# Designing a minibinder against a DUF493 protein

A leucine at the very end of the target's chain marks this site, which spans both strands and helices. The target is a DUF493 domain-containing protein from Flavobacteriaceae, possibly just one domain of it, and the binder has 67 residues in three helices. Every structure here is modelled, and every verdict on binding rests on a computed assessment of the interface, with nothing measured.

Target: MNQQQEDFFERLKEELDKSTESWPLDYLYKFIVPNDENKIQQIESAFAGSDAKFTTKQSGKGNFISVSIRVMMPDADSIIDKYKQVSSVEGIISL

Starting binder: DEEEEADEIAFELAEGLEAGEDEKKVIRKVKRKFKKLLKKAKKKKVPEALEIRLRTAIFILDGLLNS

The two are predicted to dock like this:
Amino acid sequence: MNQQQEDFFERLKEELDKSTESWPLDYLYKFIVPNDENKIQQIESAFAGSDAKFTTKQSGKGNFISVSIRVMMPDADSIIDKYKQVSSVEGIISL
Amino acid sequence: DEEEEADEIAFELAEGLEAGEDEKKVIRKVKRKFKKLLKKAKKKKVPEALEIRLRTAIFILDGLLNS
Repeated sequence: MNQQQEDFFERLKEELDKSTESWPLDYLYKFIVPNDENKIQQIESAFAGSDAKFTTKQSGKGNFISVSIRVMMPDADSIIDKYKQVSSVEGIISL
Repeated sequence: DEEEEADEIAFELAEGLEAGEDEKKVIRKVKRKFKKLLKKAKKKKVPEALEIRLRTAIFILDGLLNS
């Protein structure tokens, strides 16, 4: 993981700490991937063993899947750790 | 609703990049749409989770434009 990516995550941590009134936070992840069941499973495995609730939606053309994950997160570092874990999924867009 | 609209904006980003559109132009357009949606969401007092997601999406897109 390069320094530019680490710098970005540090700024994201600051933003989450500023915008969040209290912890734990009911956080909503949104990931967009190509329509590939393997990629969906990779994302879901990053949240294995948690209380995460998953919803998927297909794009109008069917080429993409959005994976929405609602989960209670204890702090900004934990939120960022999940972004880092799924960042290796090929073609993922994290928003 | 605002959560469904957020999904459509996110798909627009993915579809624009797949279509070979100018990457930064697509990101700017999508960022602008998320900003408009955030203003609407704040007026409607949507749950904190959705407001934070919209702020985070804008923050991530902004980072992509400045990288």

Each step alters the incumbent, the best design so far. Changed residues always belong to the binder, and the partners they touch belong to the target.

## Step 1: E15L, E18A, T56N

Q: E15 and E18 in helix 1 rest on target F64, while T56 in helix 3 grazes L12, L16, Y27 and Y83. What follows from E15L, E18A and T56N together?

A: The design falls far behind in the prediction and is dropped. L15 and A18 still touch F64, and N56 hydrogen-bonds to Y27. An amide may suit its greasy surroundings poorly, but no single change can be blamed.

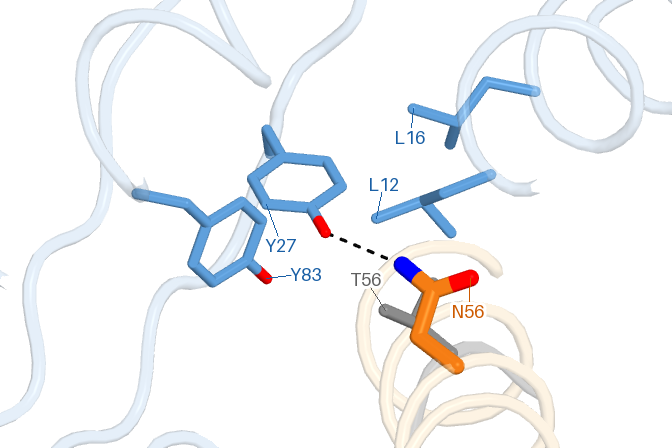
T56N near target L12, L16, Y27 and Y83, with the old side chain gray, the new one orange and target residues blue. Throughout, dashed lines are the polar contacts of just the one model drawn; the description keeps to bonds found in a majority of the models.

## Step 2: V30I

Q: V30 in helix 2 has no lasting contact with the target. Does V30I matter?

A: The prediction is about level, so valine stays. Isoleucine also makes no stable contact.

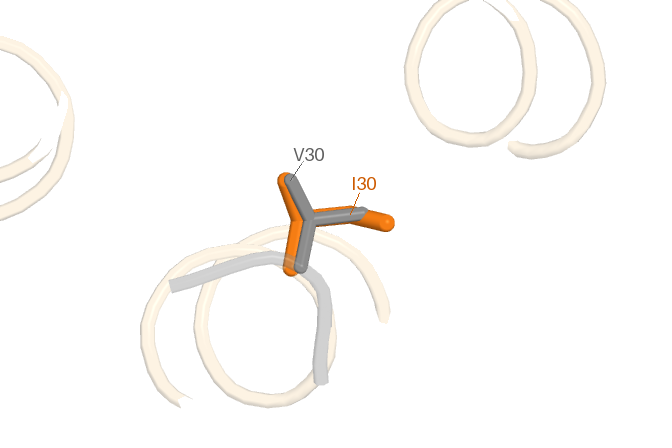
V30I, with no target residue near enough to draw.

## Step 3: T56I

Q: T56 only brushes target L12, L16, Y27 and Y83. How does T56I fare alone?

A: It is a better predicted binder and becomes the incumbent. I56 packs against L12 and L16. Trading a hydroxyl for more hydrocarbon probably fills this hydrophobic patch better.

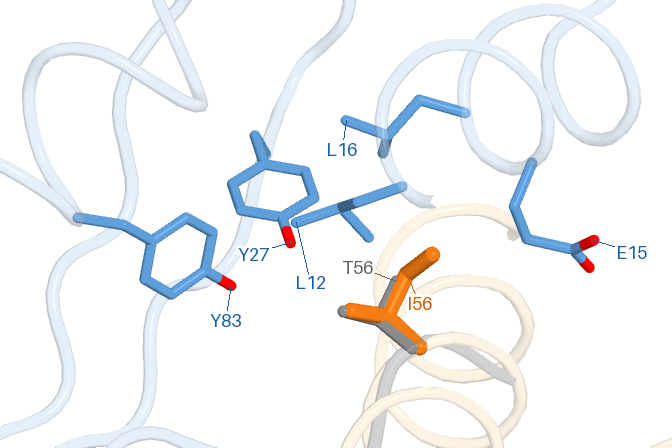
T56I beside target L12, E15, L16, Y27 and Y83.

## Step 4: L13V

Q: L13 in helix 1 leans on the target's terminal L95. What does L13V do?

A: The design comes out behind in the prediction, and leucine is kept. V13 touches both I93 and L95, so the contacts do not explain the loss. Valine's weaker preference for helices might contribute.

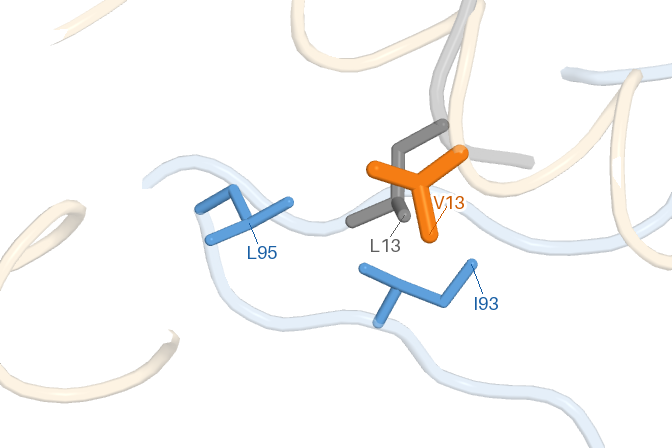
L13V beside target I93 and L95.

## Step 5: E3D, E48R, G63S

Q: E3 in helix 1 skims target L28 and K30. In helix 3, E48 skims S19, E21 and L25, and G63 skims F8. What about E3D, E48R and G63S together?

A: The trio comes out ahead in the prediction and is carried forward. D3 forms a salt bridge with K30, R48 hydrogen-bonds to T20, and S63 packs on F8. Removing a negative charge near target E21 may also help, but the credit cannot be divided.

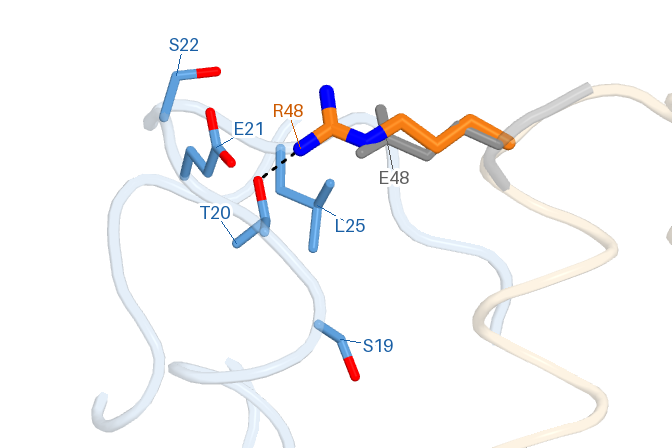
E48R near target S19, T20, E21, S22 and L25.

## Step 6: F11L

Q: F11 in helix 1 lies across target I32, K57, Q58, S59, F64, I65 and S66. How does F11L compare?

A: This is a poorer predicted binder, so phenylalanine remains. L11 only grazes K57, Q58, S59 and S66, and the binder's D3 and E8 lose their salt bridges. In this model, the smaller side chain seems to let the helix shift.

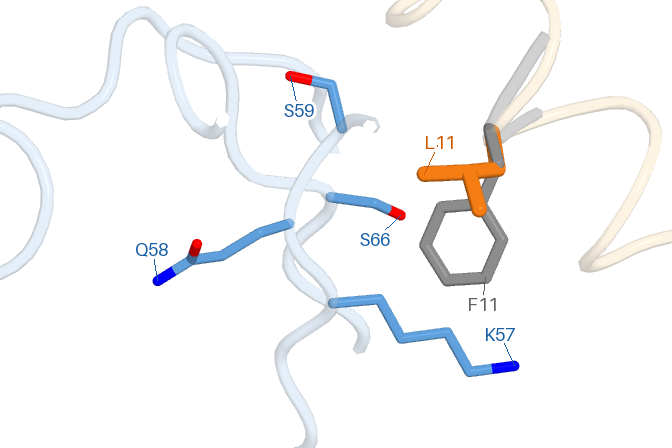
F11L near target K57, Q58, S59 and S66, with the old binder overlaid on the new pose.

## Step 7: S67L

Q: S67, the binder's last residue, makes glancing contact with target Q4. What comes of S67L?

A: Predicted binding hardly moves, and serine stays. Leucine likewise only grazes Q4, apparently finding little to pack against.

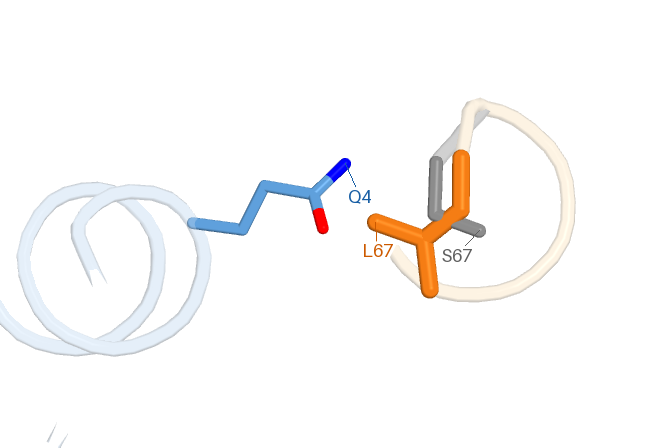
S67L near target Q4.

## Step 8: D7S

Q: D7 in helix 1 forms a salt bridge with target K30 and a hydrogen bond with S66. Where does D7S land?

A: It roughly ties the incumbent in the prediction and is not kept. S7 hydrogen-bonds to K30, suggesting that a neutral polar group can serve here.

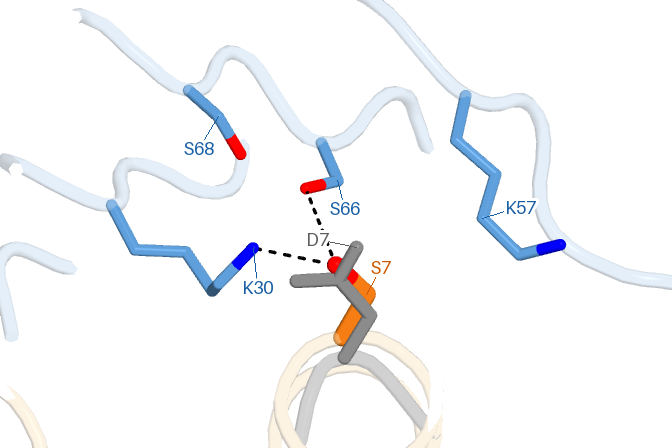
D7S near target K30, K57, S66 and S68.

## Step 9: E8D

Q: E8 in helix 1 pairs with the positive charge of target K57. What is the effect of E8D?

A: The two are comparable predicted binders, so E8 remains. The shorter acid still reaches K57, and the binder's E4 gains a salt bridge to it too.

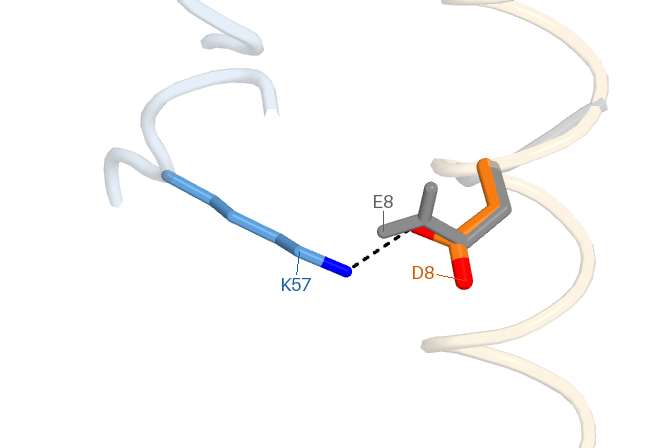
E8D beside target K57.

## Step 10: D3E, A49P, I56T

Q: D3 pairs with target K30, A49 in helix 3 touches D26, and I56 packs on L12 and L16. How do D3E, A49P and I56T fare together?

A: They come out behind in the prediction and are discarded. E3 keeps the salt bridge and P49 touches D26 and R70, but T56 loses the close leucine packing, and the binder's R48 loses its bond to T20. Step 3 makes I56T the likeliest cause, though it is not isolated here.

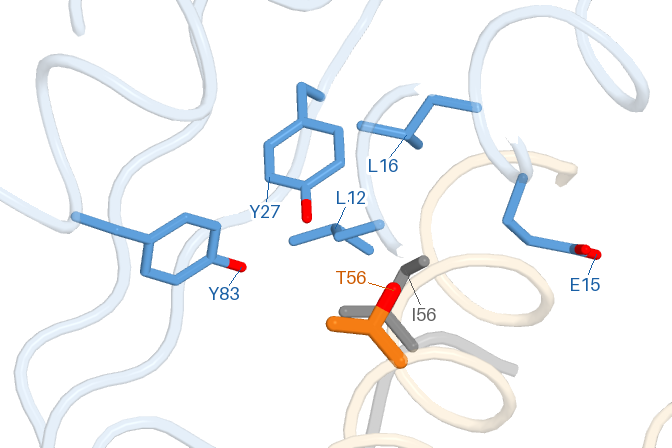
I56T beside target L12, E15, L16, Y27 and Y83.

## Step 11: R53H

Q: R53 in helix 3 rests on target L28 and K30, close to the lysine's positive charge. What happens with R53H?

A: A better predicted binder results and takes over as incumbent. H53 hydrogen-bonds to the backbone of L28 and packs on L28, K30 and L95. The compact, mostly neutral ring probably fits well while easing repulsion.

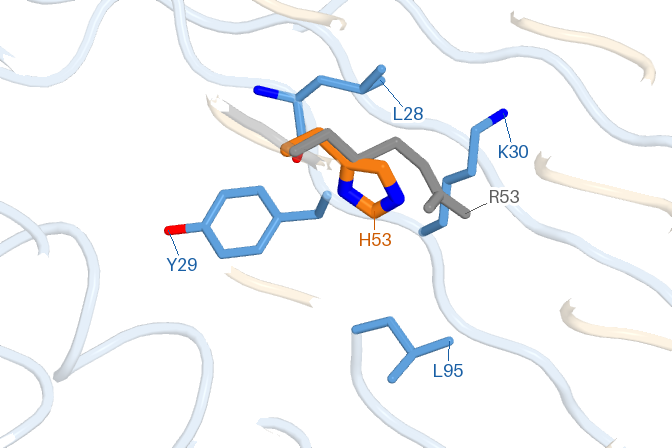
R53H beside target L28, Y29, K30 and L95.

## Step 12: E15D

Q: The binder's E15 lies against target F64. Does E15D alter the picture?

A: The prediction is much the same, and E15 stays. D15 only brushes K61 and F64, while the binder's E18 gains a hydrogen bond to N63, perhaps compensating.

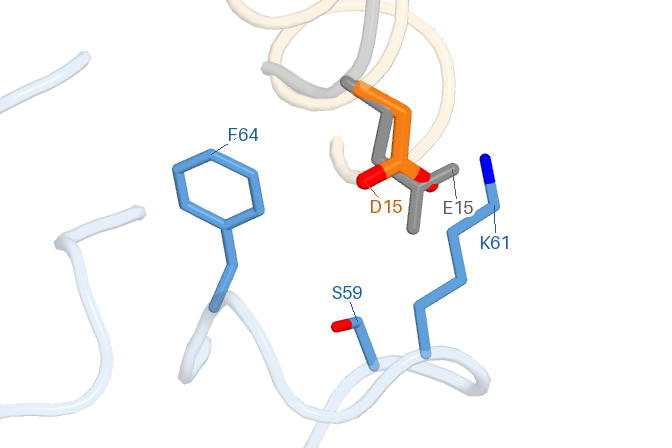
E15D near target S59, K61 and F64.

## Step 13: D7N

Q: D7 pairs with target K30, touches K57 and hydrogen-bonds to S66. How does D7N do?

A: It draws about level in the prediction, leaving D7 in place. N7 hydrogen-bonds to K30 and S66. As with serine, the charge appears dispensable.

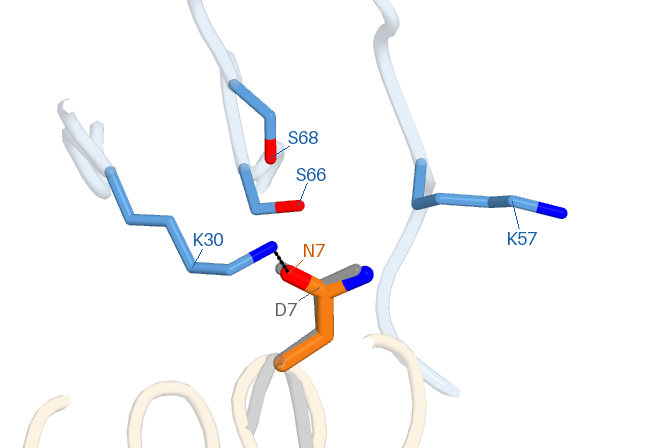
D7N near target K30, K57, S66 and S68.

## Step 14: A6V

Q: A6 in helix 1 sits against target K30. What does A6V bring?

A: Predicted binding is essentially unchanged, so alanine is retained. V6 still touches K30, and the extra bulk finds no new partner.

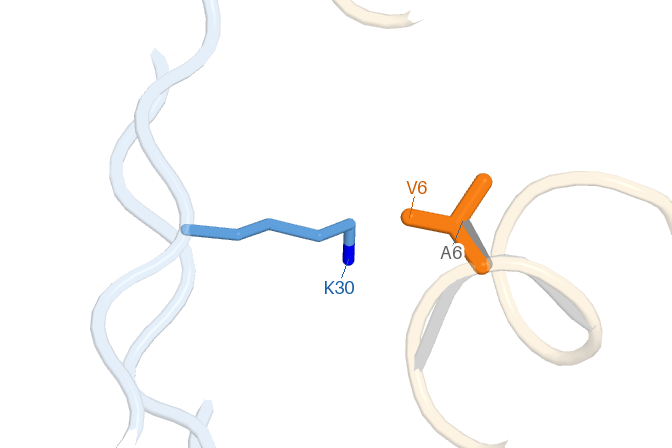
A6V beside target K30.

## Step 15: A6Q

Q: With A6 still against target K30, what about A6Q?

A: Glutamine comes out behind in the prediction and is rejected. Q6 also packs on K30, and the binder's L50 loses contact with L28. Valine loses that contact too, so the cause is unclear, though a long polar side chain may fit less easily.

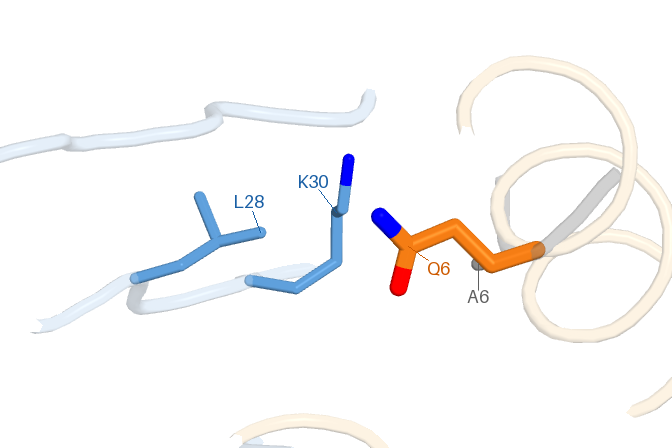
A6Q near target L28 and K30.

## Step 16: S63L

Q: S63 touches target F8 and hydrogen-bonds to R11. How does S63L compare?

A: Neither leads clearly in the prediction, and serine stays. L63 packs on F8 and R11, but the binder's I52, I56 and F59 each lose a contact, possibly offsetting the gain.

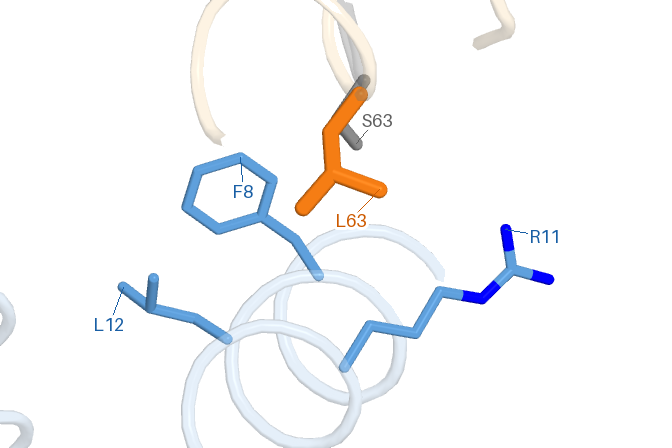
S63L beside target F8, R11 and L12.

## Step 17: A10G, F11L, A49P

Q: A10 in helix 1 touches target I32, F11 spans the strand surface around F64, and A49 touches D26 and R70. What do A10G, F11L and A49P yield together?

A: The design is about even in the prediction, and the incumbent stands. G10 only grazes I32 and L95, and P49 keeps alanine's partners. Unlike in step 6, L11 packs on K57, S59, F64, I65 and S66. Leucine's fit seems to depend on context, but the accompanying changes and the altered incumbent cannot be disentangled.

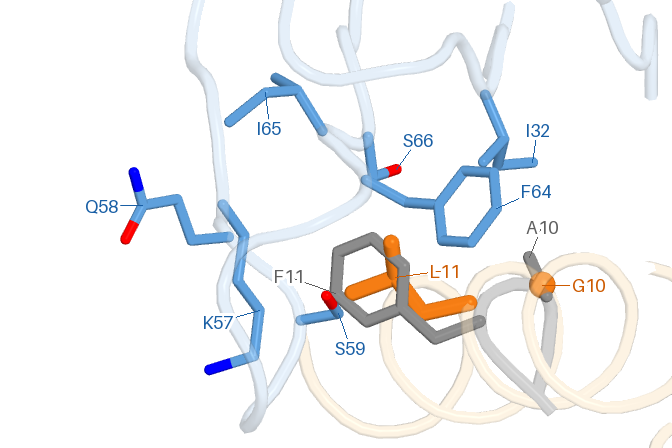
F11L and A10G near target I32, K57, Q58, S59, F64, I65 and S66.

## The resulting design

The overall best comes from step 11 and carries E3D, E48R, R53H, T56I and G63S. It is a far better predicted binder than the start, with a confidently modelled interface.

Final binder: DEDEEADEIAFELAEGLEAGEDEKKVIRKVKRKFKKLLKKAKKKKVPRALEIHLRIAIFILDSLLNS

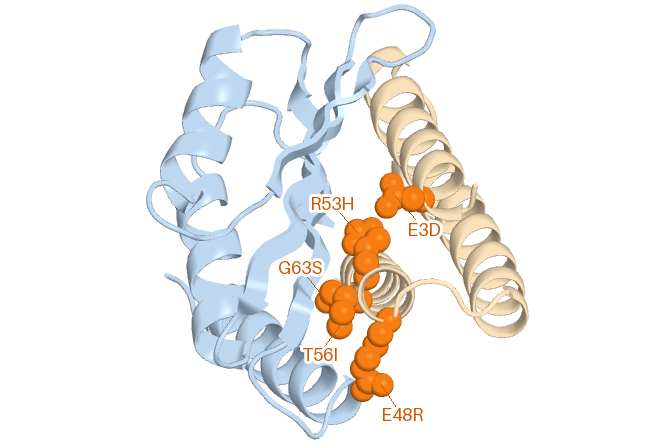
The final complex, with the target pale blue, the binder pale orange and side chains that differ from the start as orange spheres.

## What this target wants

The predictions favor hydrophobic packing from two helices. In helix 3, isoleucine at 56 covers target L12 and L16, while F59 and I60 meet F8. In helix 1, phenylalanine at 11 is the safer choice for the strand surface, and leucine is preferred to valine at 13, near the target's terminus.

Around the target's lysines, the predictions favor histidine over arginine at 53 and a small side chain at 6. Acids at 3 and 8 pair with K30 and K57, while position 7 accepts aspartate, serine or asparagine. D3, R48 and S63 are supported only as a group, and the changes tried at 30 and 67 make little difference.

The predictions argue against glutamine at 6, valine at 13, leucine at 11 as a lone change, and probably polar side chains at 56.